User: The target is the LPS export ABC transporter periplasmic protein LptC.

Target sequence: MDTKVLYVTAIAIAAISGGYYYYSGKGNKLEVDSARSMTYSAEKINLTQTDDNGHLAVRAQVDRLEQDMQKQTSKLTNLNASMYKDGAVDATFYAKVANGYDDNERIVLSGDVLAVKLMQQGKMQFQTTELTGYPKTREIETNKQVIVQSPQAEFVSQGLKANLNNGQYEFFNIRGKYEPKS

Starting binder: SNNRLIIYPDKDGPFIVDVEAEDGEMIIFKYRGKPVVAAGAKDDDGEVVTSYRYATAEDEAAE

Folding the sequences together gives this model.
């Protein structure tokens, strides 16, 4: 379910890192610091991506991008992303910070991470403070508290691991433990 | 605790929720809008299995 959060962050970083992928017509400027020729920064970035059939797939807004090409790192500030299906938003994601490492082989979302999946029977929402994703293996994980609210179940865990290839989410150390006494 | 809750897709319907509780452990969570307790206990072969019941008011207060 959170494959799209991981891919949106990676796509946004890659698009800005290599120039631009698609402009929505506003505020997309890249600034190259000539004193540090391998460093890029930009503000008020709007990103749009289409799928292989030319349909709108992702829109993202980022307040600031910083990229260091020598260190192969990147930082996005205040990422707001929307995923589309059949012309309508079906998921949204927020992270205060998104950091890419090793040329985006590892991406860390942090600072008030919020993911919402919109479904026919309601919405699935989870909140955490940090979420790590690995685009190549399509895995996500965190060892932080995760608050989950969905039509099927509501709980709090300490940790999450998901394999996005099979759509399985494992939550660890579920809060709400009870030891009855007789 | 090494308990975990697993959510995975069902090909024919909504997601399946499966809980693995430790021996003697009780975990309370909300399942489809209703509070539920998952309890771990050993079966005849010594394997820990999880069973489910609706939570009582006492279960929720102990949370």

Every structure and binding outcome here comes from computation rather than experiment.

What does M26T do to the binder?

Advisor: Computed binding stays about level, so the parent sequence is unchanged. Met26, on the binder's third strand, rests against target Tyr178 and Pro180. Threonine trades that packing for a hydrogen bond to the Tyr178 backbone, apparently an even exchange.

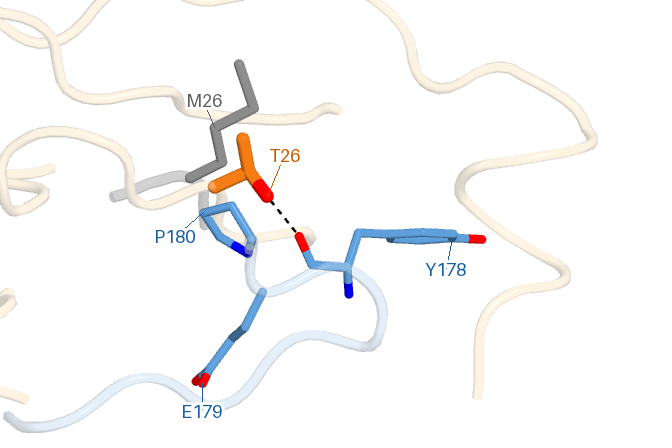
M26T beside target Tyr178, Glu179 and Pro180, with the old side chain gray, the new one orange and target residues blue. Here and below, any dashes link polar atoms that lie close in one sampled model; the text follows the consensus of the predictions, so the two can differ.

User: And M26W?

Advisor: It ranks about the same, and Met26 stays. Tryptophan lies along target Lys177, Tyr178 and Glu179 and forms a backbone hydrogen bond with Lys177. Binder Gly24, Glu25 and Ala62 also gain contacts with this stretch, while binder Phe15 loses target Met119. The added contacts bring no clear predicted benefit.

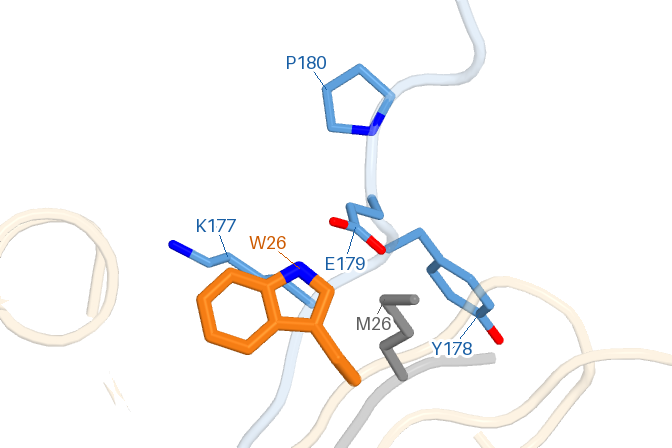
M26W with target Lys177, Tyr178, Glu179 and Pro180.

User: How does V17S fare?

Advisor: It is a predicted loss. Val17, on the binder's second strand, only grazes target Gln152 and Ala153, and the variant cannot be placed reliably on the target. Such light contact explains little, though valine may support the strand better than small, polar serine.

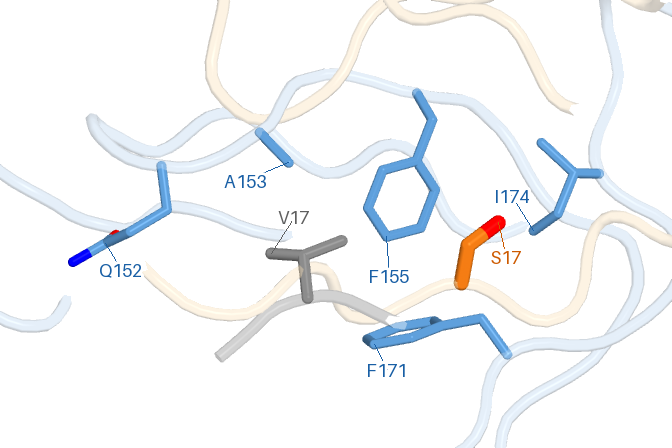
V17S laid onto the parent's pose, near target Gln152, Ala153 and Phe155.

User: What about I7G?

Advisor: Computed binding goes down sharply. Ile7, on the binder's first strand, presses against target Phe155 and Phe171 while its backbone pairs with target Tyr169. No dependable complex emerges with glycine, which probably leaves the aromatic patch uncovered and loosens the strand.

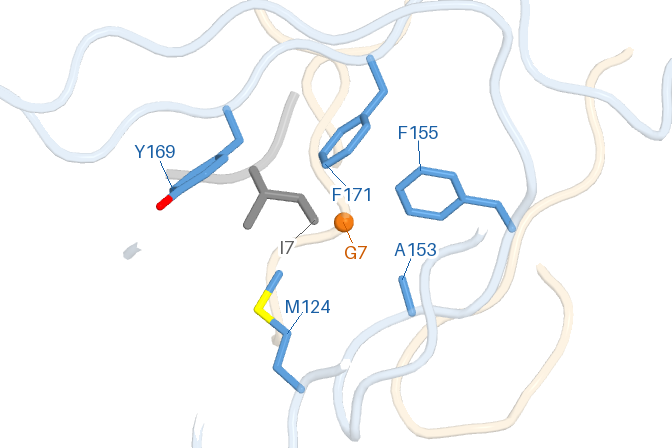
I7G overlaid on the parent's pose, with target Phe155, Tyr169 and Phe171.

User: What happens with R4Y?

Advisor: This variant ranks far lower. Arg4, on the binder's first strand, makes a salt bridge with target Glu170 and leans on target Phe172. Tyrosine could in principle meet that ring, but it has no positive charge, which may be why the predicted binding mode becomes uncertain.

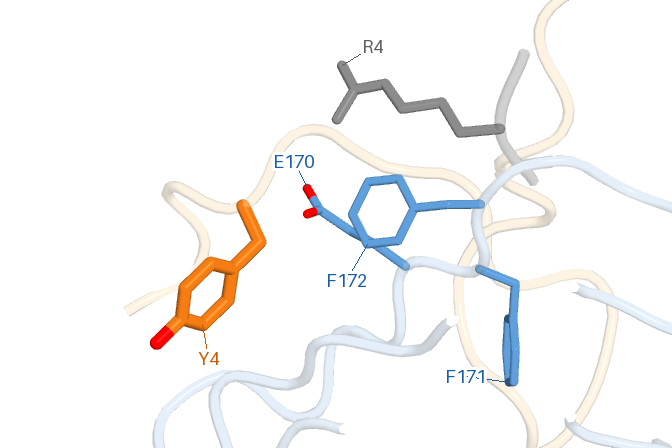
R4Y placed on the parent's pose, by target Glu170 and Phe172.

User: And N3D?

Advisor: It is predicted to weaken binding greatly. Asn3, in the loop before the binder's first strand, pairs its backbone with target Asn173, and its side chain hydrogen-bonds to the backbone of Asn173 and Ile174. Aspartate has a similar shape but is charged and lacks the amide's hydrogen-bond donor. That is a plausible cause, though there is no trustworthy structure to check.

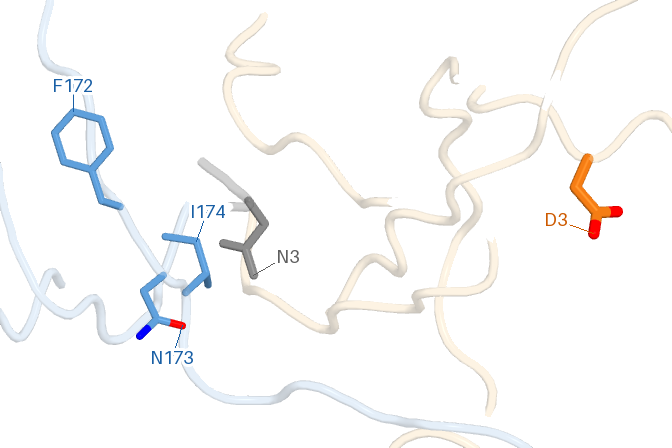
N3D superimposed on the parent's pose, near target Asn173 and Ile174.

User: What does L5Q do?

Advisor: It underperforms badly in silico. Leu5, on the binder's first strand, nestles against target Phe155 and Ile174 and shares a backbone hydrogen bond with Phe171. The variant has no settled placement, likely because a polar amide is costly to bury among these hydrophobic side chains.

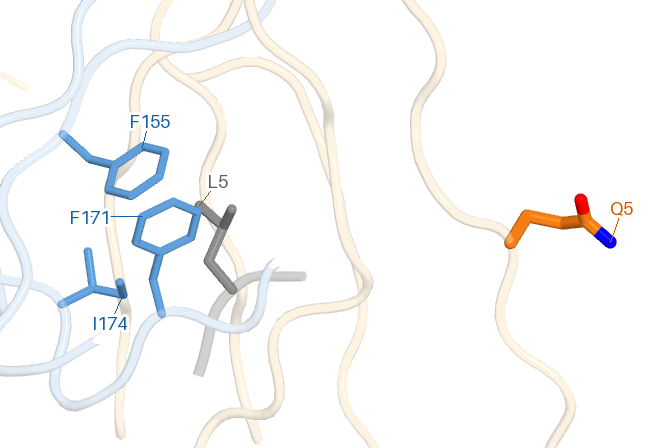
L5Q laid onto the parent's pose, with target Phe155, Phe171 and Ile174.

User: How about A62V?

Advisor: The ranking hardly moves, so the mutation is not kept. Ala62, in the binder's helix, just brushes target Tyr178, and valine makes no lasting target contact. The position seems peripheral.

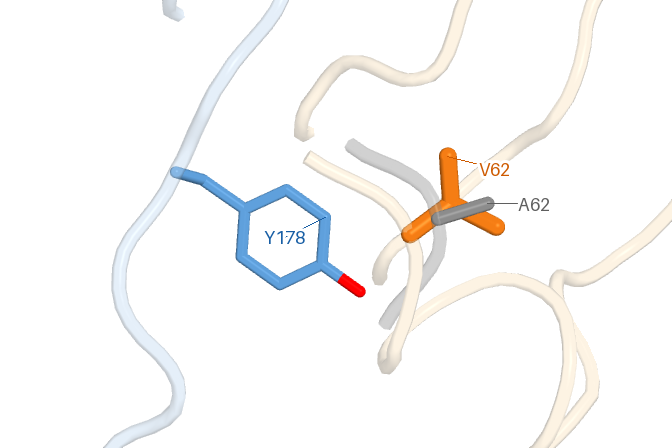
A62V near target Tyr178.

User: What is the outcome for K30E?

Advisor: A large predicted loss. Lys30, on the binder's third strand, pairs its backbone with target Glu154 and lies against that residue. Glutamate would put like charges side by side, and repulsion could explain why the variant finds no convincing position on the target.

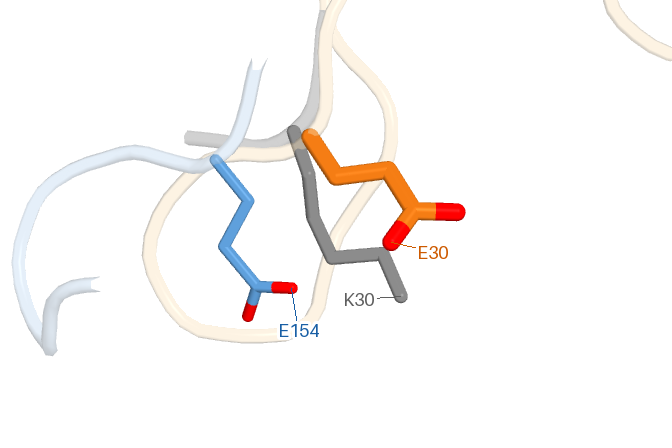
K30E overlaid on the parent's pose, beside target Glu154.

User: And F29S?

Advisor: Computed binding drops steeply, and the complex is no longer well defined. Phe29, on the binder's third strand, only skims target Glu154 and Phe155, so direct contacts do not account for so large an effect. The ring may instead brace the binder's own fold.

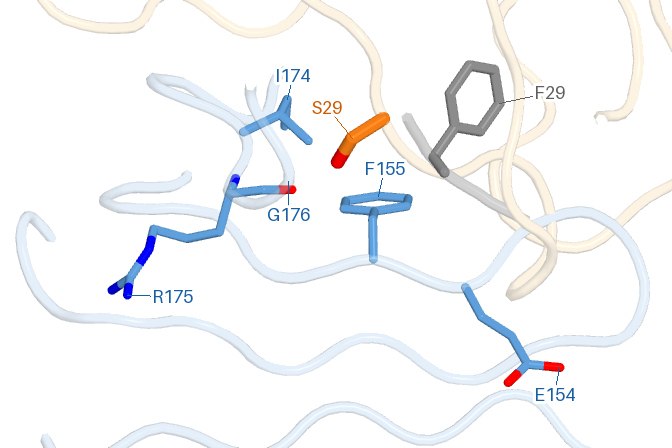
F29S placed on the parent's pose, near target Glu154, Phe155 and Ile174.

User: Where does I27M land?

Advisor: It ranks lower, leaving the starting binder as the parent sequence. Ile27, on the binder's third strand, sits against target Ile174, whereas methionine's contacts cannot be assigned reliably. Both are hydrophobic, so the branched, strand-favoring shape of isoleucine may be what counts.

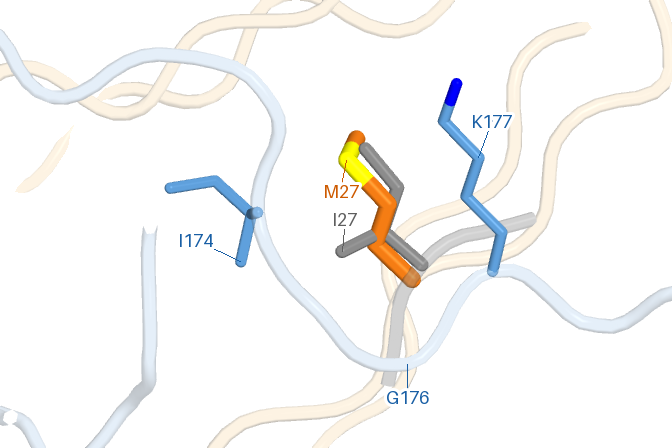
I27M with target Ile174, Gly176 and Lys177.

User: What about I7M?

Advisor: It is a predicted gain and becomes the parent sequence. Binder Met7 keeps the packing against target Phe155 and Phe171 and the backbone bond to Tyr169, and it also reaches target Met124. Binder Phe15 meanwhile loses target Met119. Together with the glycine variant, this suggests a hydrophobic pocket that needs filling and has room for a longer side chain.

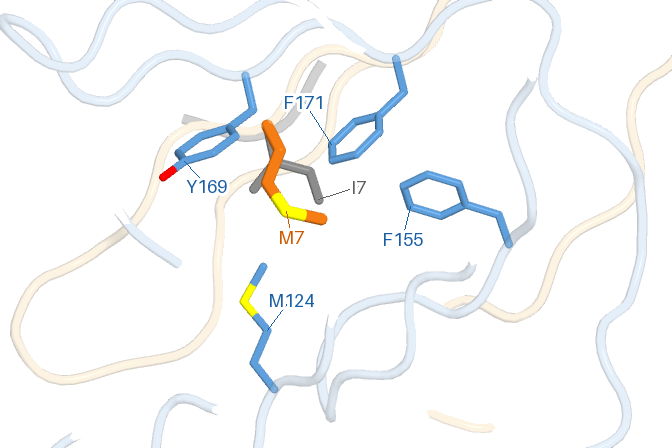
I7M among target Met124, Phe155, Tyr169 and Phe171.

User: How does P14N compare with that?

Advisor: It outperforms the parent sequence in silico and is carried forward. Binder Pro14 touches target Gln121 and Gln152, while asparagine has no persistent partner on the target. The contacts do not explain the result, but replacing proline may relax the backbone near the second strand.

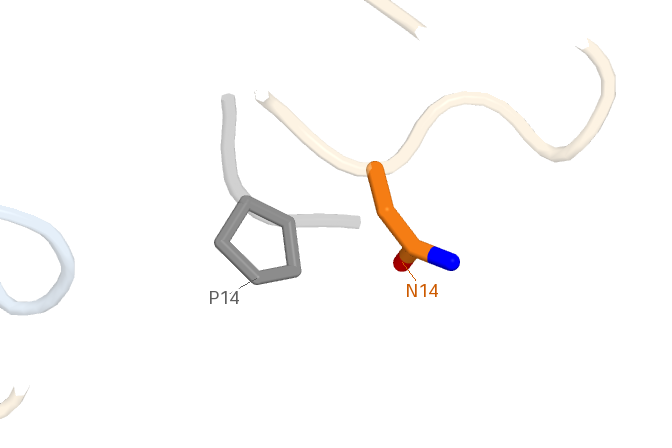
P14N with the old binder laid onto the new pose and no target residue close enough to draw.

User: What does E60I do?

Advisor: Computed binding goes up, and the mutation joins the parent sequence. Position 60, in the binder's helix, has no consistent target contact with either side chain. Elsewhere, binder Pro35 gains target Tyr178, binder Asn3 stops packing against target Ile174, and binder Met26 loses target Pro180. The effect is presumably indirect, perhaps through how the helix settles against the rest of the binder.

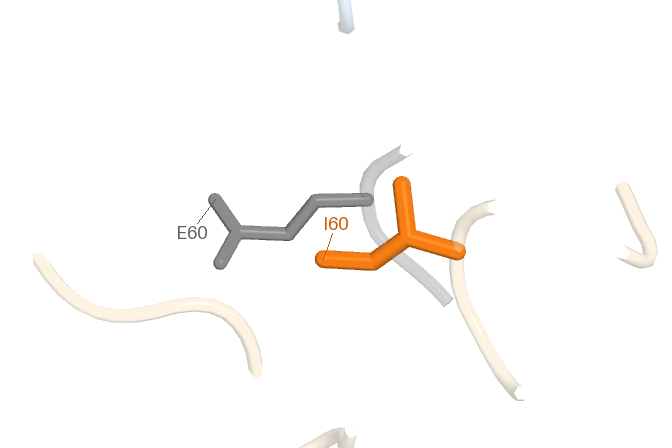
E60I, with no target residue near enough to be shown.

User: And F15M?

Advisor: It is predicted to strengthen binding and is retained. In the parent sequence, Phe15 on the binder's second strand contacts target Met124, Gln152 and Tyr169. Methionine gives up Met124 but keeps the others, and binder Met7 now also meets target Gln152. A slimmer, flexible side chain may let these neighbors fit together more comfortably.

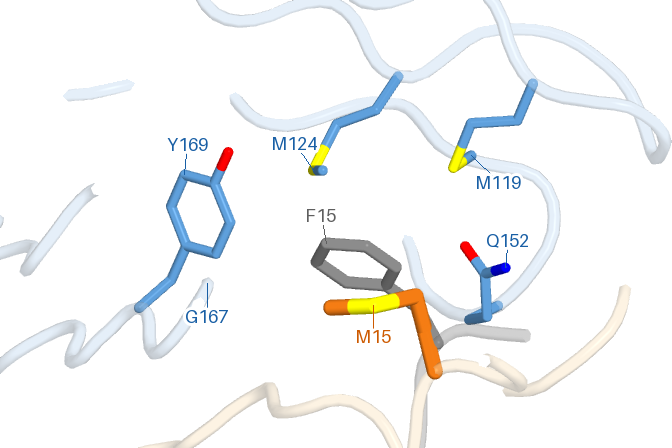
F15M with target Met124, Gln152 and Tyr169.

User: How does N3L fare?

Advisor: It underperforms in silico, so Asn3 stays. Leucine makes backbone hydrogen bonds with target Asn173 and Ile174 and rests on Ile174, but its side chain cannot hydrogen-bond. Binder Val17, Ile27 and Ile60 pick up target Ala153, Arg175 and Tyr178, respectively, while binder Met7 loses target Gln152 and binder Ile28 loses its backbone bond to target Gly176. Since aspartate also ranks lower, the asparagine amide itself probably matters.

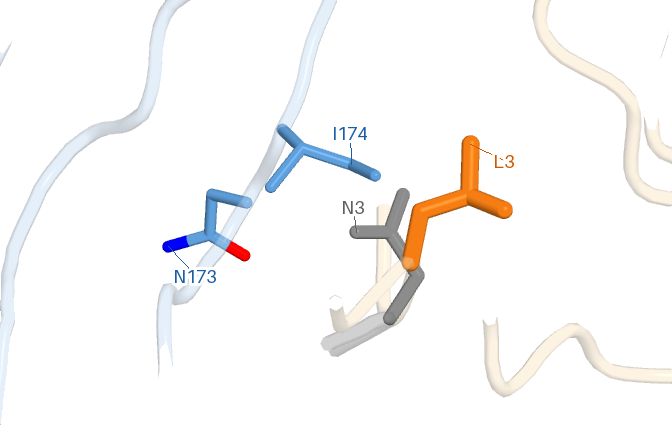
N3L beside target Asn173 and Ile174.

User: Which design ranks highest overall?

Advisor: The variant carrying I7M+P14N+F15M+E60I. It ranks far higher than the starting binder, and its interface is predicted with confidence.

Final sequence: SNNRLIMYPDKDGNMIVDVEAEDGEMIIFKYRGKPVVAAGAKDDDGEVVTSYRYATAEDIAAE

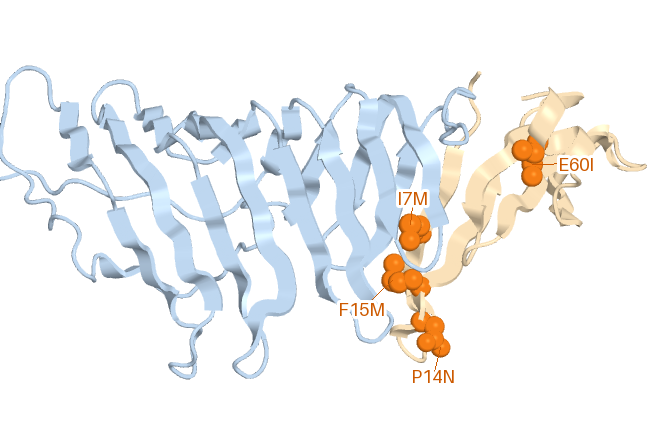
The whole final complex, with the target pale blue, the binder pale orange and side chains that differ from the start as orange spheres.

User: What does this target want from a binder?

Advisor: The predictions favor backbone pairing around a hydrophobic center. The binder's first strand hydrogen-bonds to target Tyr169 and Phe171, and its third strand to target Glu154 and Gly176. Binder Leu5, Met7 and Ile27 cover the patch formed by target Met124, Phe155, Phe171 and Ile174. Flexible methionine is preferred at binder positions 7 and 15, and branched isoleucine at 27.

Around that center, they favor binder Asn3 for its bonds to the target backbone, and positive Arg4 and Lys30 opposite target Glu170 and Glu154. Binder Asn14 and Ile60 help computed binding without holding the target directly, while positions 26 and 62 tolerate the mutations tried.

The predictions argue against emptying binder position 7, putting polar side chains at 5, 17 or 29, giving up the amide at 3, and losing the positive charge at 4 or reversing it at 30.